# Fitting a nanobody to a helix-turn-helix protein

The starting design is a 122-residue nanobody that sits against a largely helical surface of its target, a TFIIEalpha/SarR/Rpc3 HTH domain-containing protein from Bacillota. All three binding loops (CDRs) take part, along with some of the framework.

Target sequence: MLQITLPEYFVQVNNRLPEEAGRVLNALTEHGGMNKEELSLTSKVKRAVLDHVIMQLYALGLINVNTEGKSKICSLTGLGMDFLTIEANNDIEGLG

Starting design: QVQLQESGGGLVQPGGSLRLSCAASGFHVVTVAMSWVRQAPGEGREWVSRIDSLGGRKYYADSVKGRFTIARDNVKNTLYLLMDSLKSDDTAVYYCARSLLNTDDLEEFDYWGQGTQVTVSS

Co-folded model of the target and the binder:
Amino acid sequence: MLQITLPEYFVQVNNRLPEEAGRVLNALTEHGGMNKEELSLTSKVKRAVLDHVIMQLYALGLINVNTEGKSKICSLTGLGMDFLTIEANNDIEGLG
Amino acid sequence: QVQLQESGGGLVQPGGSLRLSCAASGFHVVTVAMSWVRQAPGEGREWVSRIDSLGGRKYYADSVKGRFTIARDNVKNTLYLLMDSLKSDDTAVYYCARSLLNTDDLEEFDYWGQGTQVTVSS
């Protein structure tokens, strides 16, 4: 039976997500929720790639996408905020 | 508001070691590329090392490969540069900088710290 903790899983997620996902998460962190057009410009992710990244982040539970009129508003979830601070203790072992 | 603050510089003998730190606020270091850049007296800025967003692939200038290690602590939101086998040529002001893109192109760096002095002298 395979068992993995959520932090261990999210370290693996970090290794699989495209770099554009980082820019999307950064934009939502700095500016709050925004529609896809605004997010594309702010994150420097072209719209076609952005749609794929949004699907990935939504499926992982890291963002919400809510329809407001004809716009879809993307925002971080609580899990998305937690994801940004999860770390396995492997990057700093060699320091000091 | 995005802020970067370096620390850990000082005077060290050739062959010695230092650890630089860069405390970040206003964003999460995991979501962006983070770099160390140095500027020796009378010289232009030289990119030294980068850690990419998310998965954290690490890159080094040829002049420091095998001697310097970049690292990131996402919990403390802090970037590090461990410098070993220091040489007089490493004397410079060291800056941390961020880029939204995974690049070593200094024109793409949107926020910089104030810098910390590293002096390697016998």

Residues are numbered sequentially along each chain, without an antibody numbering scheme. CDR1 lies across the target's Gly22, Asn26, Thr29 and Leu84, while CDR2 meets target Leu17, Ala21, Gly22 and Asp91. CDR3 faces a charged region of the target that includes Glu19, Arg23, Glu30 and Lys44, and the framework rests against target Glu87, Ile92 and Leu95.

All structures and binding effects here are computed estimates that experiments would have to confirm. Each candidate is made from, and compared with, the working design, meaning the best design so far.

## Charged surroundings and the centre of CDR1

The first candidate carries K58H in CDR2, where the binder's Lys58 forms a salt bridge with target Asp91. Predicted binding is essentially unchanged, and the working design keeps lysine. Histidine makes a hydrogen bond to the same aspartate, which suggests that one polar interaction can stand in for another here.

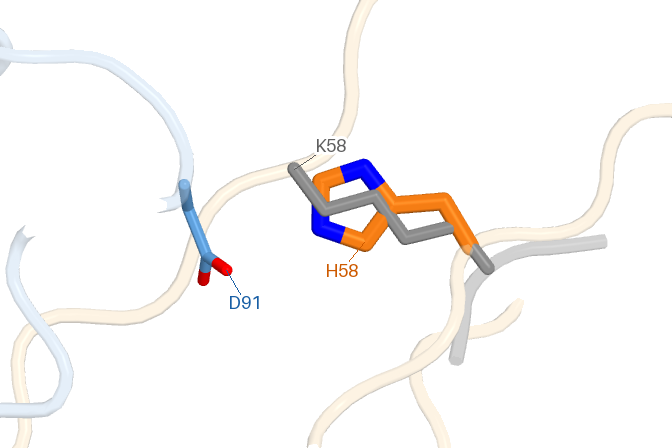
K58H is shown beside target Asp91, with the old side chain in gray, the new one in orange and the target in blue. These views use one predicted model apiece and draw its polar contacts as dashes; the discussion ignores those that don't recur across predictions.

In CDR1, T31F replaces a threonine that packs against target Gly22, Asn26 and Leu84 and hydrogen-bonds to Asn26. Predicted binding is greatly reduced. Phenylalanine reaches target Leu25 and Phe83 as well, but loses the hydrogen bond. The ring is probably too bulky for a position so close to the helix: touching more residues need not mean fitting better.

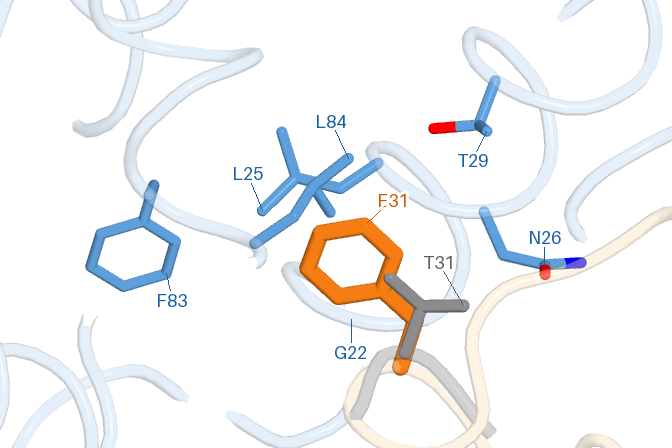
T31F is shown with target Gly22, Leu25, Asn26, Thr29, Phe83 and Leu84.

The binder's Leu100, in CDR3, only grazes target Arg23, Asn26 and Thr42. With L100Q, predicted binding is reduced, although glutamine settles against Arg23. The contacts do not explain the loss; leucine may help support the shape of the loop.

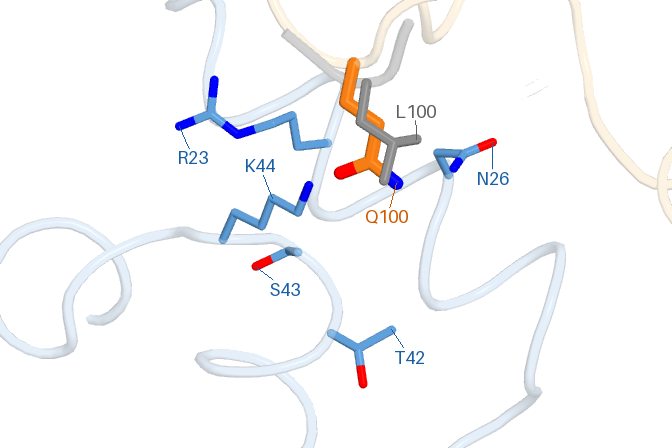
L100Q appears with target Arg23, Asn26, Thr42, Ser43 and Lys44.

V30L lengthens a CDR1 side chain that rests on target Leu84. This candidate has improved predicted binding and becomes the working design. Leucine spans both Phe83 and Leu84 of the target, plausibly covering this hydrophobic patch more fully.

Contacts also shift elsewhere. The backbone of binder Leu54 gains a hydrogen bond to target Asn14, while binder Asn74 meets target Thr85 and bonds through its backbone to target Asn90. Binder Ala71 and Leu82 lose contact with target Leu95. Some of the benefit may therefore come from a change in how the whole nanobody sits.

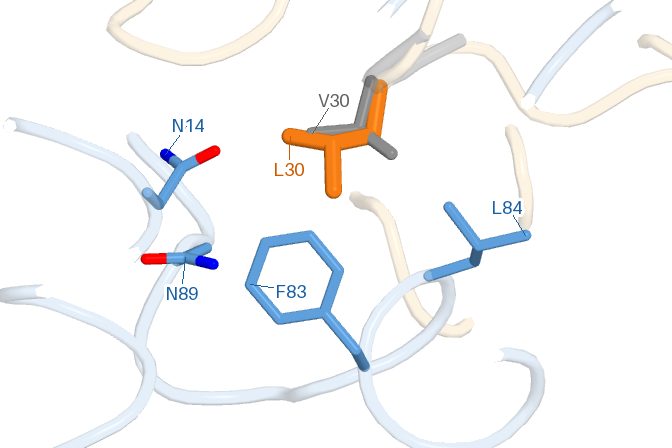
V30L is drawn with target Asn14, Phe83, Leu84 and Asn89.

## Where CDR3 and CDR2 meet the target

The mutation N102W puts tryptophan in place of a CDR3 asparagine lying against target Glu19. The result is reduced predicted binding. The new residue still touches Glu19 and bonds to it through the backbone, but the backbone hydrogen bonds from binder Leu54 to target Asn14 and from binder Arg72 to target Asp91 disappear. Other contacts form, so the large ring seems to push the interface into a less favorable arrangement.

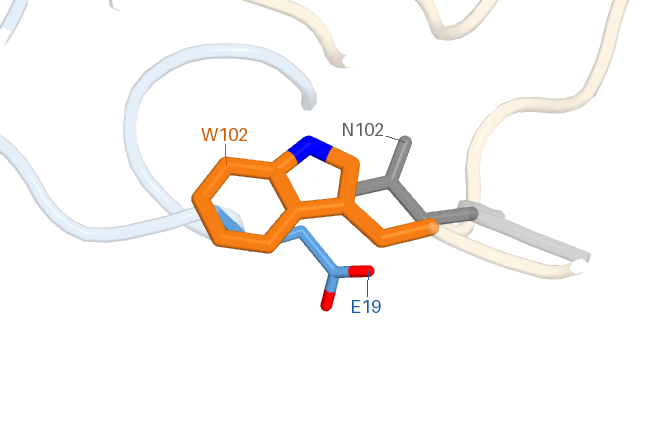
N102W is shown next to target Glu19.

Gly55 in the binder's CDR2 makes only glancing contact with target Asn14 and Asn15. G55D gives it a short acidic side chain, and predicted binding is reduced. Aspartate engages the two asparagines no more closely, while hydrogen bonds are lost between binder Leu54 and target Asn14 and between binder Asn74 and target Asn89. It may disturb the loop without offering a useful contact in return.

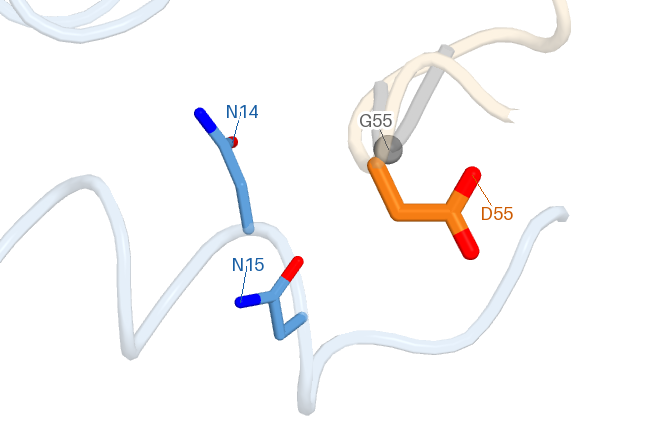
G55D appears with target Asn14 and Asn15.

Back in CDR3, L100R replaces the leucine that now brushes target Arg23 and Asn26. Predicted binding is reduced. Arginine hydrogen-bonds to the backbone of target Thr42 but brings its positive charge near target Lys44. Repulsion, together with the loss of leucine's nonpolar shape, may outweigh the new bond.

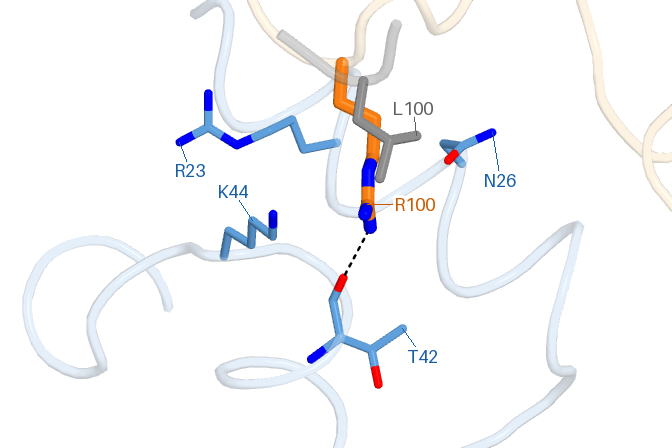
L100R is drawn with target Arg23, Asn26, Thr42 and Lys44.

The binder's Leu54, in CDR2, nestles against target Leu17 and Gly22, with its backbone bonded to target Asn14. The L54D candidate shows sharply reduced predicted binding. No reliable bound arrangement emerges, so its contacts cannot be described. A likely cause is that the site needs nonpolar packing, and burying a carboxylate there means stripping away its water with no compensating charge.

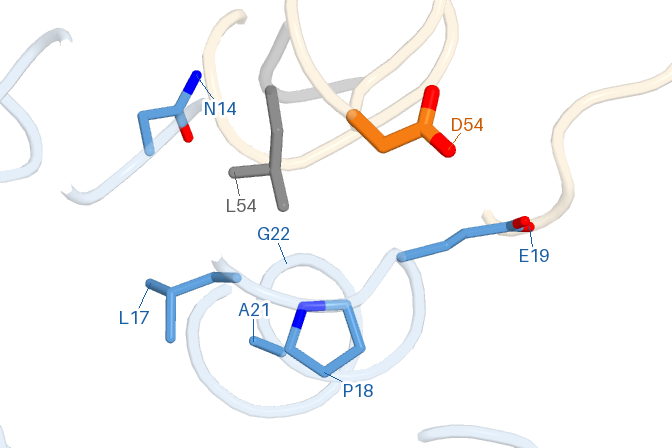
L54D is shown with target Asn14, Leu17, Pro18, Glu19, Ala21 and Gly22.

## The face formed by CDR1 and CDR2

H28I changes a CDR1 histidine that lies on target Thr29 and Leu84. Predicted binding is reduced, even though isoleucine keeps both contacts and adds target Met81. Nearby, binder Phe27 loses contact with target Glu30, and binder Thr31 trades target Gly22 for Leu25. Isoleucine branches close to the backbone and has no polar group, and either feature could suit this position poorly.

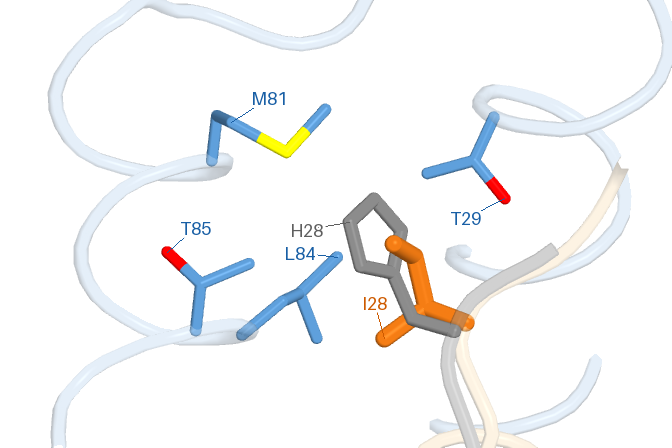
H28I appears with target Thr29, Met81, Leu84 and Thr85.

Next, G55K places lysine at the CDR2 glycine that skims target Asn14 and Asn15. Predicted binding is improved, and the mutation joins V30L in the working design. Lysine packs against Asn15, although the contact between binder Phe27 and target Glu30 is lost. Its long, flexible chain apparently reaches a surface that aspartate does not. Positive charge might also help, but no salt bridge appears.

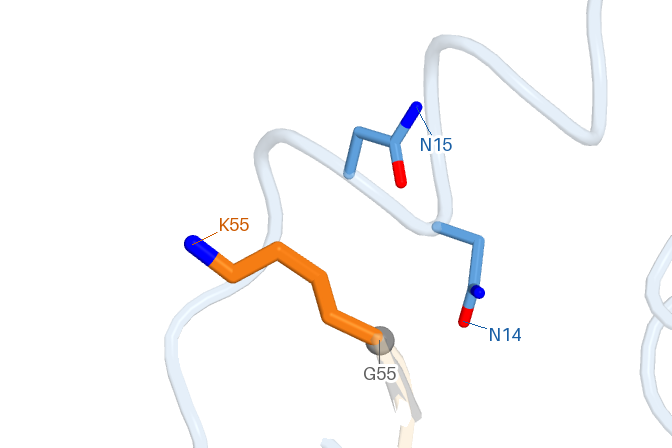
G55K is drawn with target Asn14 and Asn15.

L54Y substitutes an aromatic ring for the CDR2 leucine that contacts target Leu17 and Gly22 and bonds through its backbone to Asn14. Here predicted binding is greatly reduced, and the nanobody cannot be placed on the target with confidence. Taken with L54D, this suggests a site selective for both size and chemistry, where leucine fits and a charged or larger side chain does not.

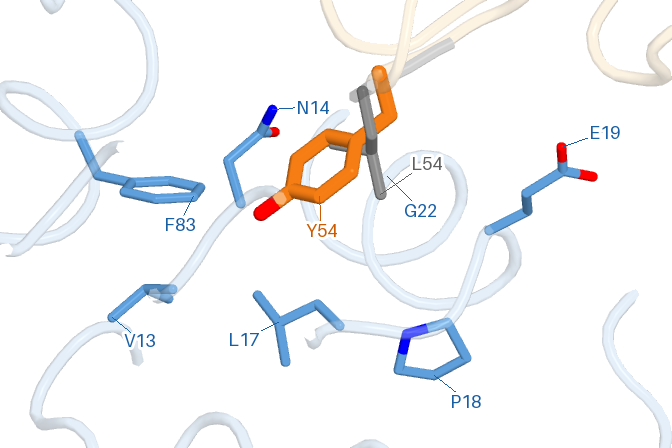
L54Y is shown with target Val13, Asn14, Leu17, Pro18, Glu19, Gly22 and Phe83.

The binder's Leu30 covers target Phe83 and Leu84, and L30Q exchanges it for a polar residue of similar size. This leaves predicted binding reduced. Glutamine keeps Leu84 and gains a hydrogen bond to target Asn14, but gives up Phe83. Both valine and glutamine lack that contact and fare worse than leucine, supporting the idea that covering Phe83 matters.

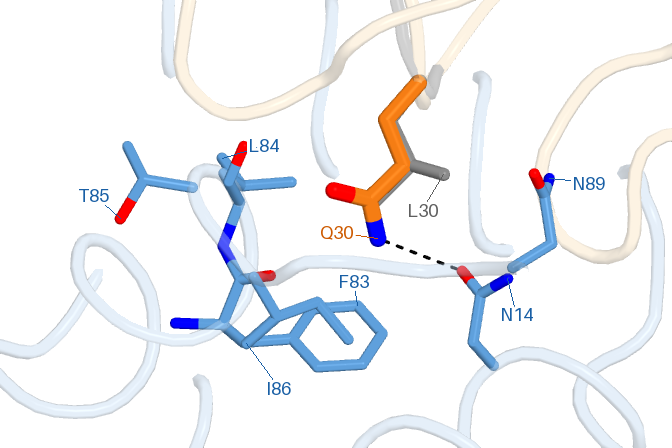
L30Q appears with target Asn14, Phe83, Leu84, Thr85, Ile86 and Asn89.

T31A trims the CDR1 threonine, which at this stage touches target Gly22 and Asn26 and hydrogen-bonds to the latter. With alanine, predicted binding is improved, so T31A is carried forward with V30L and G55K. The packing against both residues survives without the hydrogen bond. Together with the phenylalanine result, this points to a tight space. Glycine has no side chain, so a small residue opposite it can let a loop approach a helix closely.

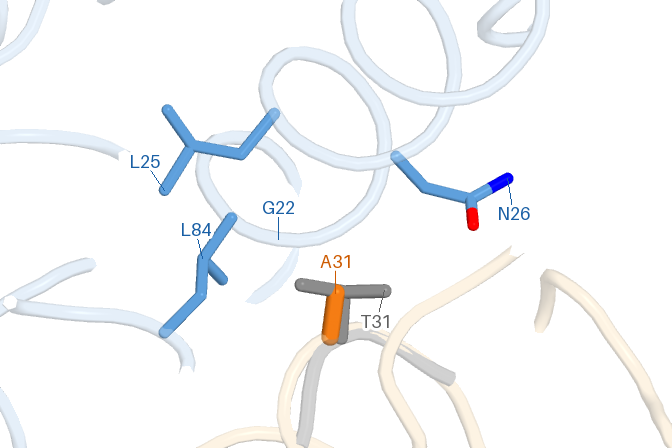
T31A is drawn with target Gly22, Leu25, Asn26 and Leu84.

## The margins of CDR3 and CDR1

Glu107 in the binder's CDR3 has no consistent contact with the target. E107S removes its charge and leaves predicted binding about the same. Serine finds no lasting partner either, as expected for a position outside the interface, and the working design retains glutamate.

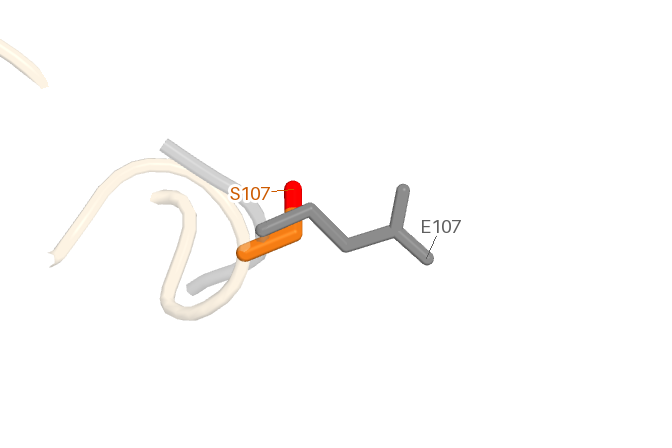
E107S is shown with no target residue near enough to draw.

L100E introduces an acid at the CDR3 leucine, now in light contact with target Arg23, Asn26, Thr42 and Lys44. Predicted binding is reduced. Glutamate leans on Arg23 and forms a salt bridge with Lys44, but also approaches the negative charge of target Glu30. In this mixed neighborhood, either charge can meet repulsion. Since neutral glutamine also does worse, the simplest reading is a preference for nonpolar leucine.

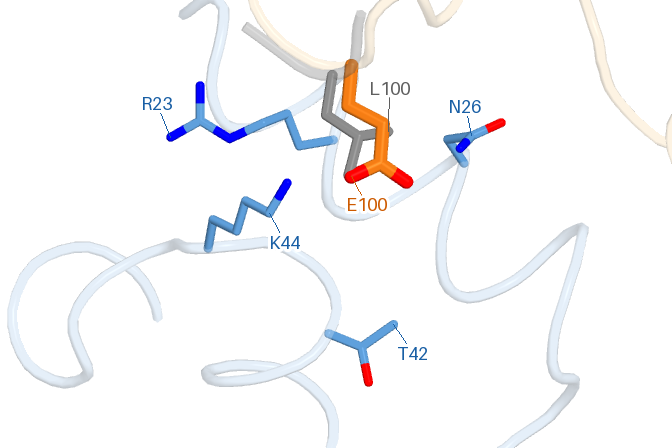
L100E appears with target Arg23, Asn26, Thr42 and Lys44.

In CDR1, H28K replaces the histidine resting on target Thr29 and Leu84. There is no clear change in predicted binding, and histidine stays. Lysine keeps Leu84 and exchanges Thr29 for target Met81 and Thr85. Set beside isoleucine, it suggests that the position accepts side chains that offer a packing surface along with a polar end.

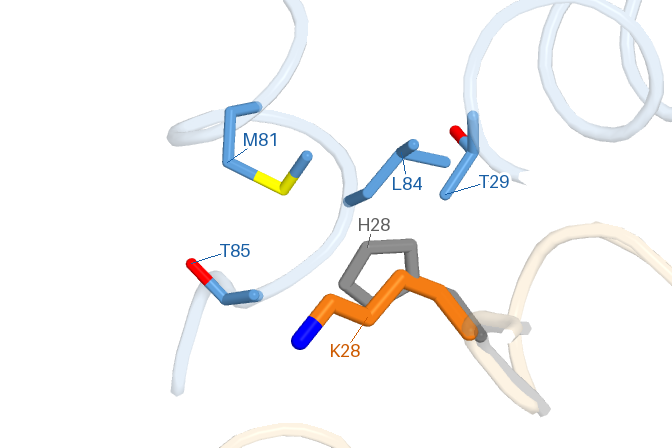
H28K is drawn with target Thr29, Met81, Leu84 and Thr85.

The binder's Gly26, also in CDR1, scarcely reaches target Thr29 and Glu30. G26Y adds a large ring, and predicted binding is effectively unchanged, so the mutation is not kept. Tyrosine's contact with those residues is just as slight, probably because its side chain lies away from the interface.

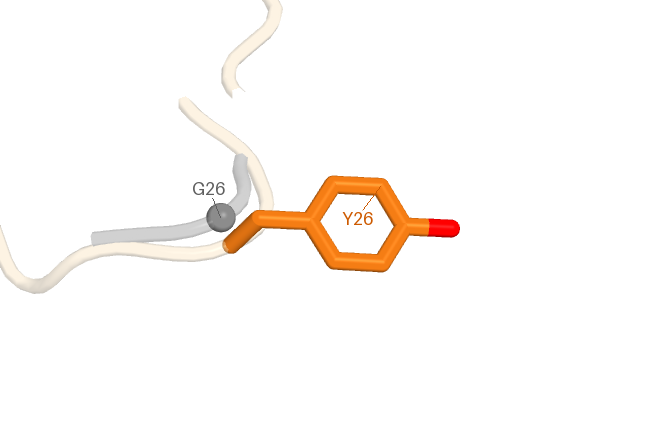
G26Y is shown with no target residue close enough to include.

## The interface as a whole

The best design overall combines V30L, T31A and G55K. Its predicted binding is greatly improved over the starting design, and its interface is modelled with confidence.

Final design: QVQLQESGGGLVQPGGSLRLSCAASGFHVLAVAMSWVRQAPGEGREWVSRIDSLKGRKYYADSVKGRFTIARDNVKNTLYLLMDSLKSDDTAVYYCARSLLNTDDLEEFDYWGQGTQVTVSS

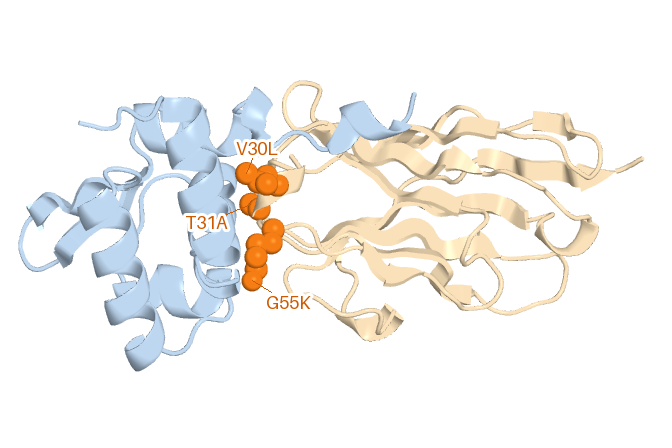
The whole final complex shows the target in pale blue and the binder in pale orange, with side chains that differ from the start as orange spheres.

The predictions favor closely fitted nonpolar side chains in CDR1 and CDR2: leucine at binder position 30 over target Phe83 and Leu84, a small alanine at 31 against target Gly22 and Asn26, and leucine at 54 against target Leu17 and Gly22. They also favor lysine at binder position 55, reaching target Asn15, and leucine at 100. Histidine and lysine serve about equally at binder positions 28 and 58, while the mutations at 26 and 107 make little difference.

Around these positions, the modelled interface pairs binder Arg98 with target Glu30 and binder Glu108 with target Lys44 in salt bridges, and binder Asn102 hydrogen-bonds to target Glu19. Framework residues Arg72 to Asn74 hydrogen-bond to the target stretch from Asn89 to Asp91, and binder Tyr80 covers target Ile92 and Leu95. Apart from Asn102, these binder residues are never mutated, so their individual importance is untested.

The predictions weigh most heavily against a bulky ring at binder position 31 and against aspartate or tyrosine at 54. They also disfavor isoleucine at 28, glutamine at 30, aspartate at 55, polar or charged replacements at 100, and tryptophan at 102. On this target, they tend to reward a side chain that fits the available space over one that simply adds a hydrogen bond or salt bridge.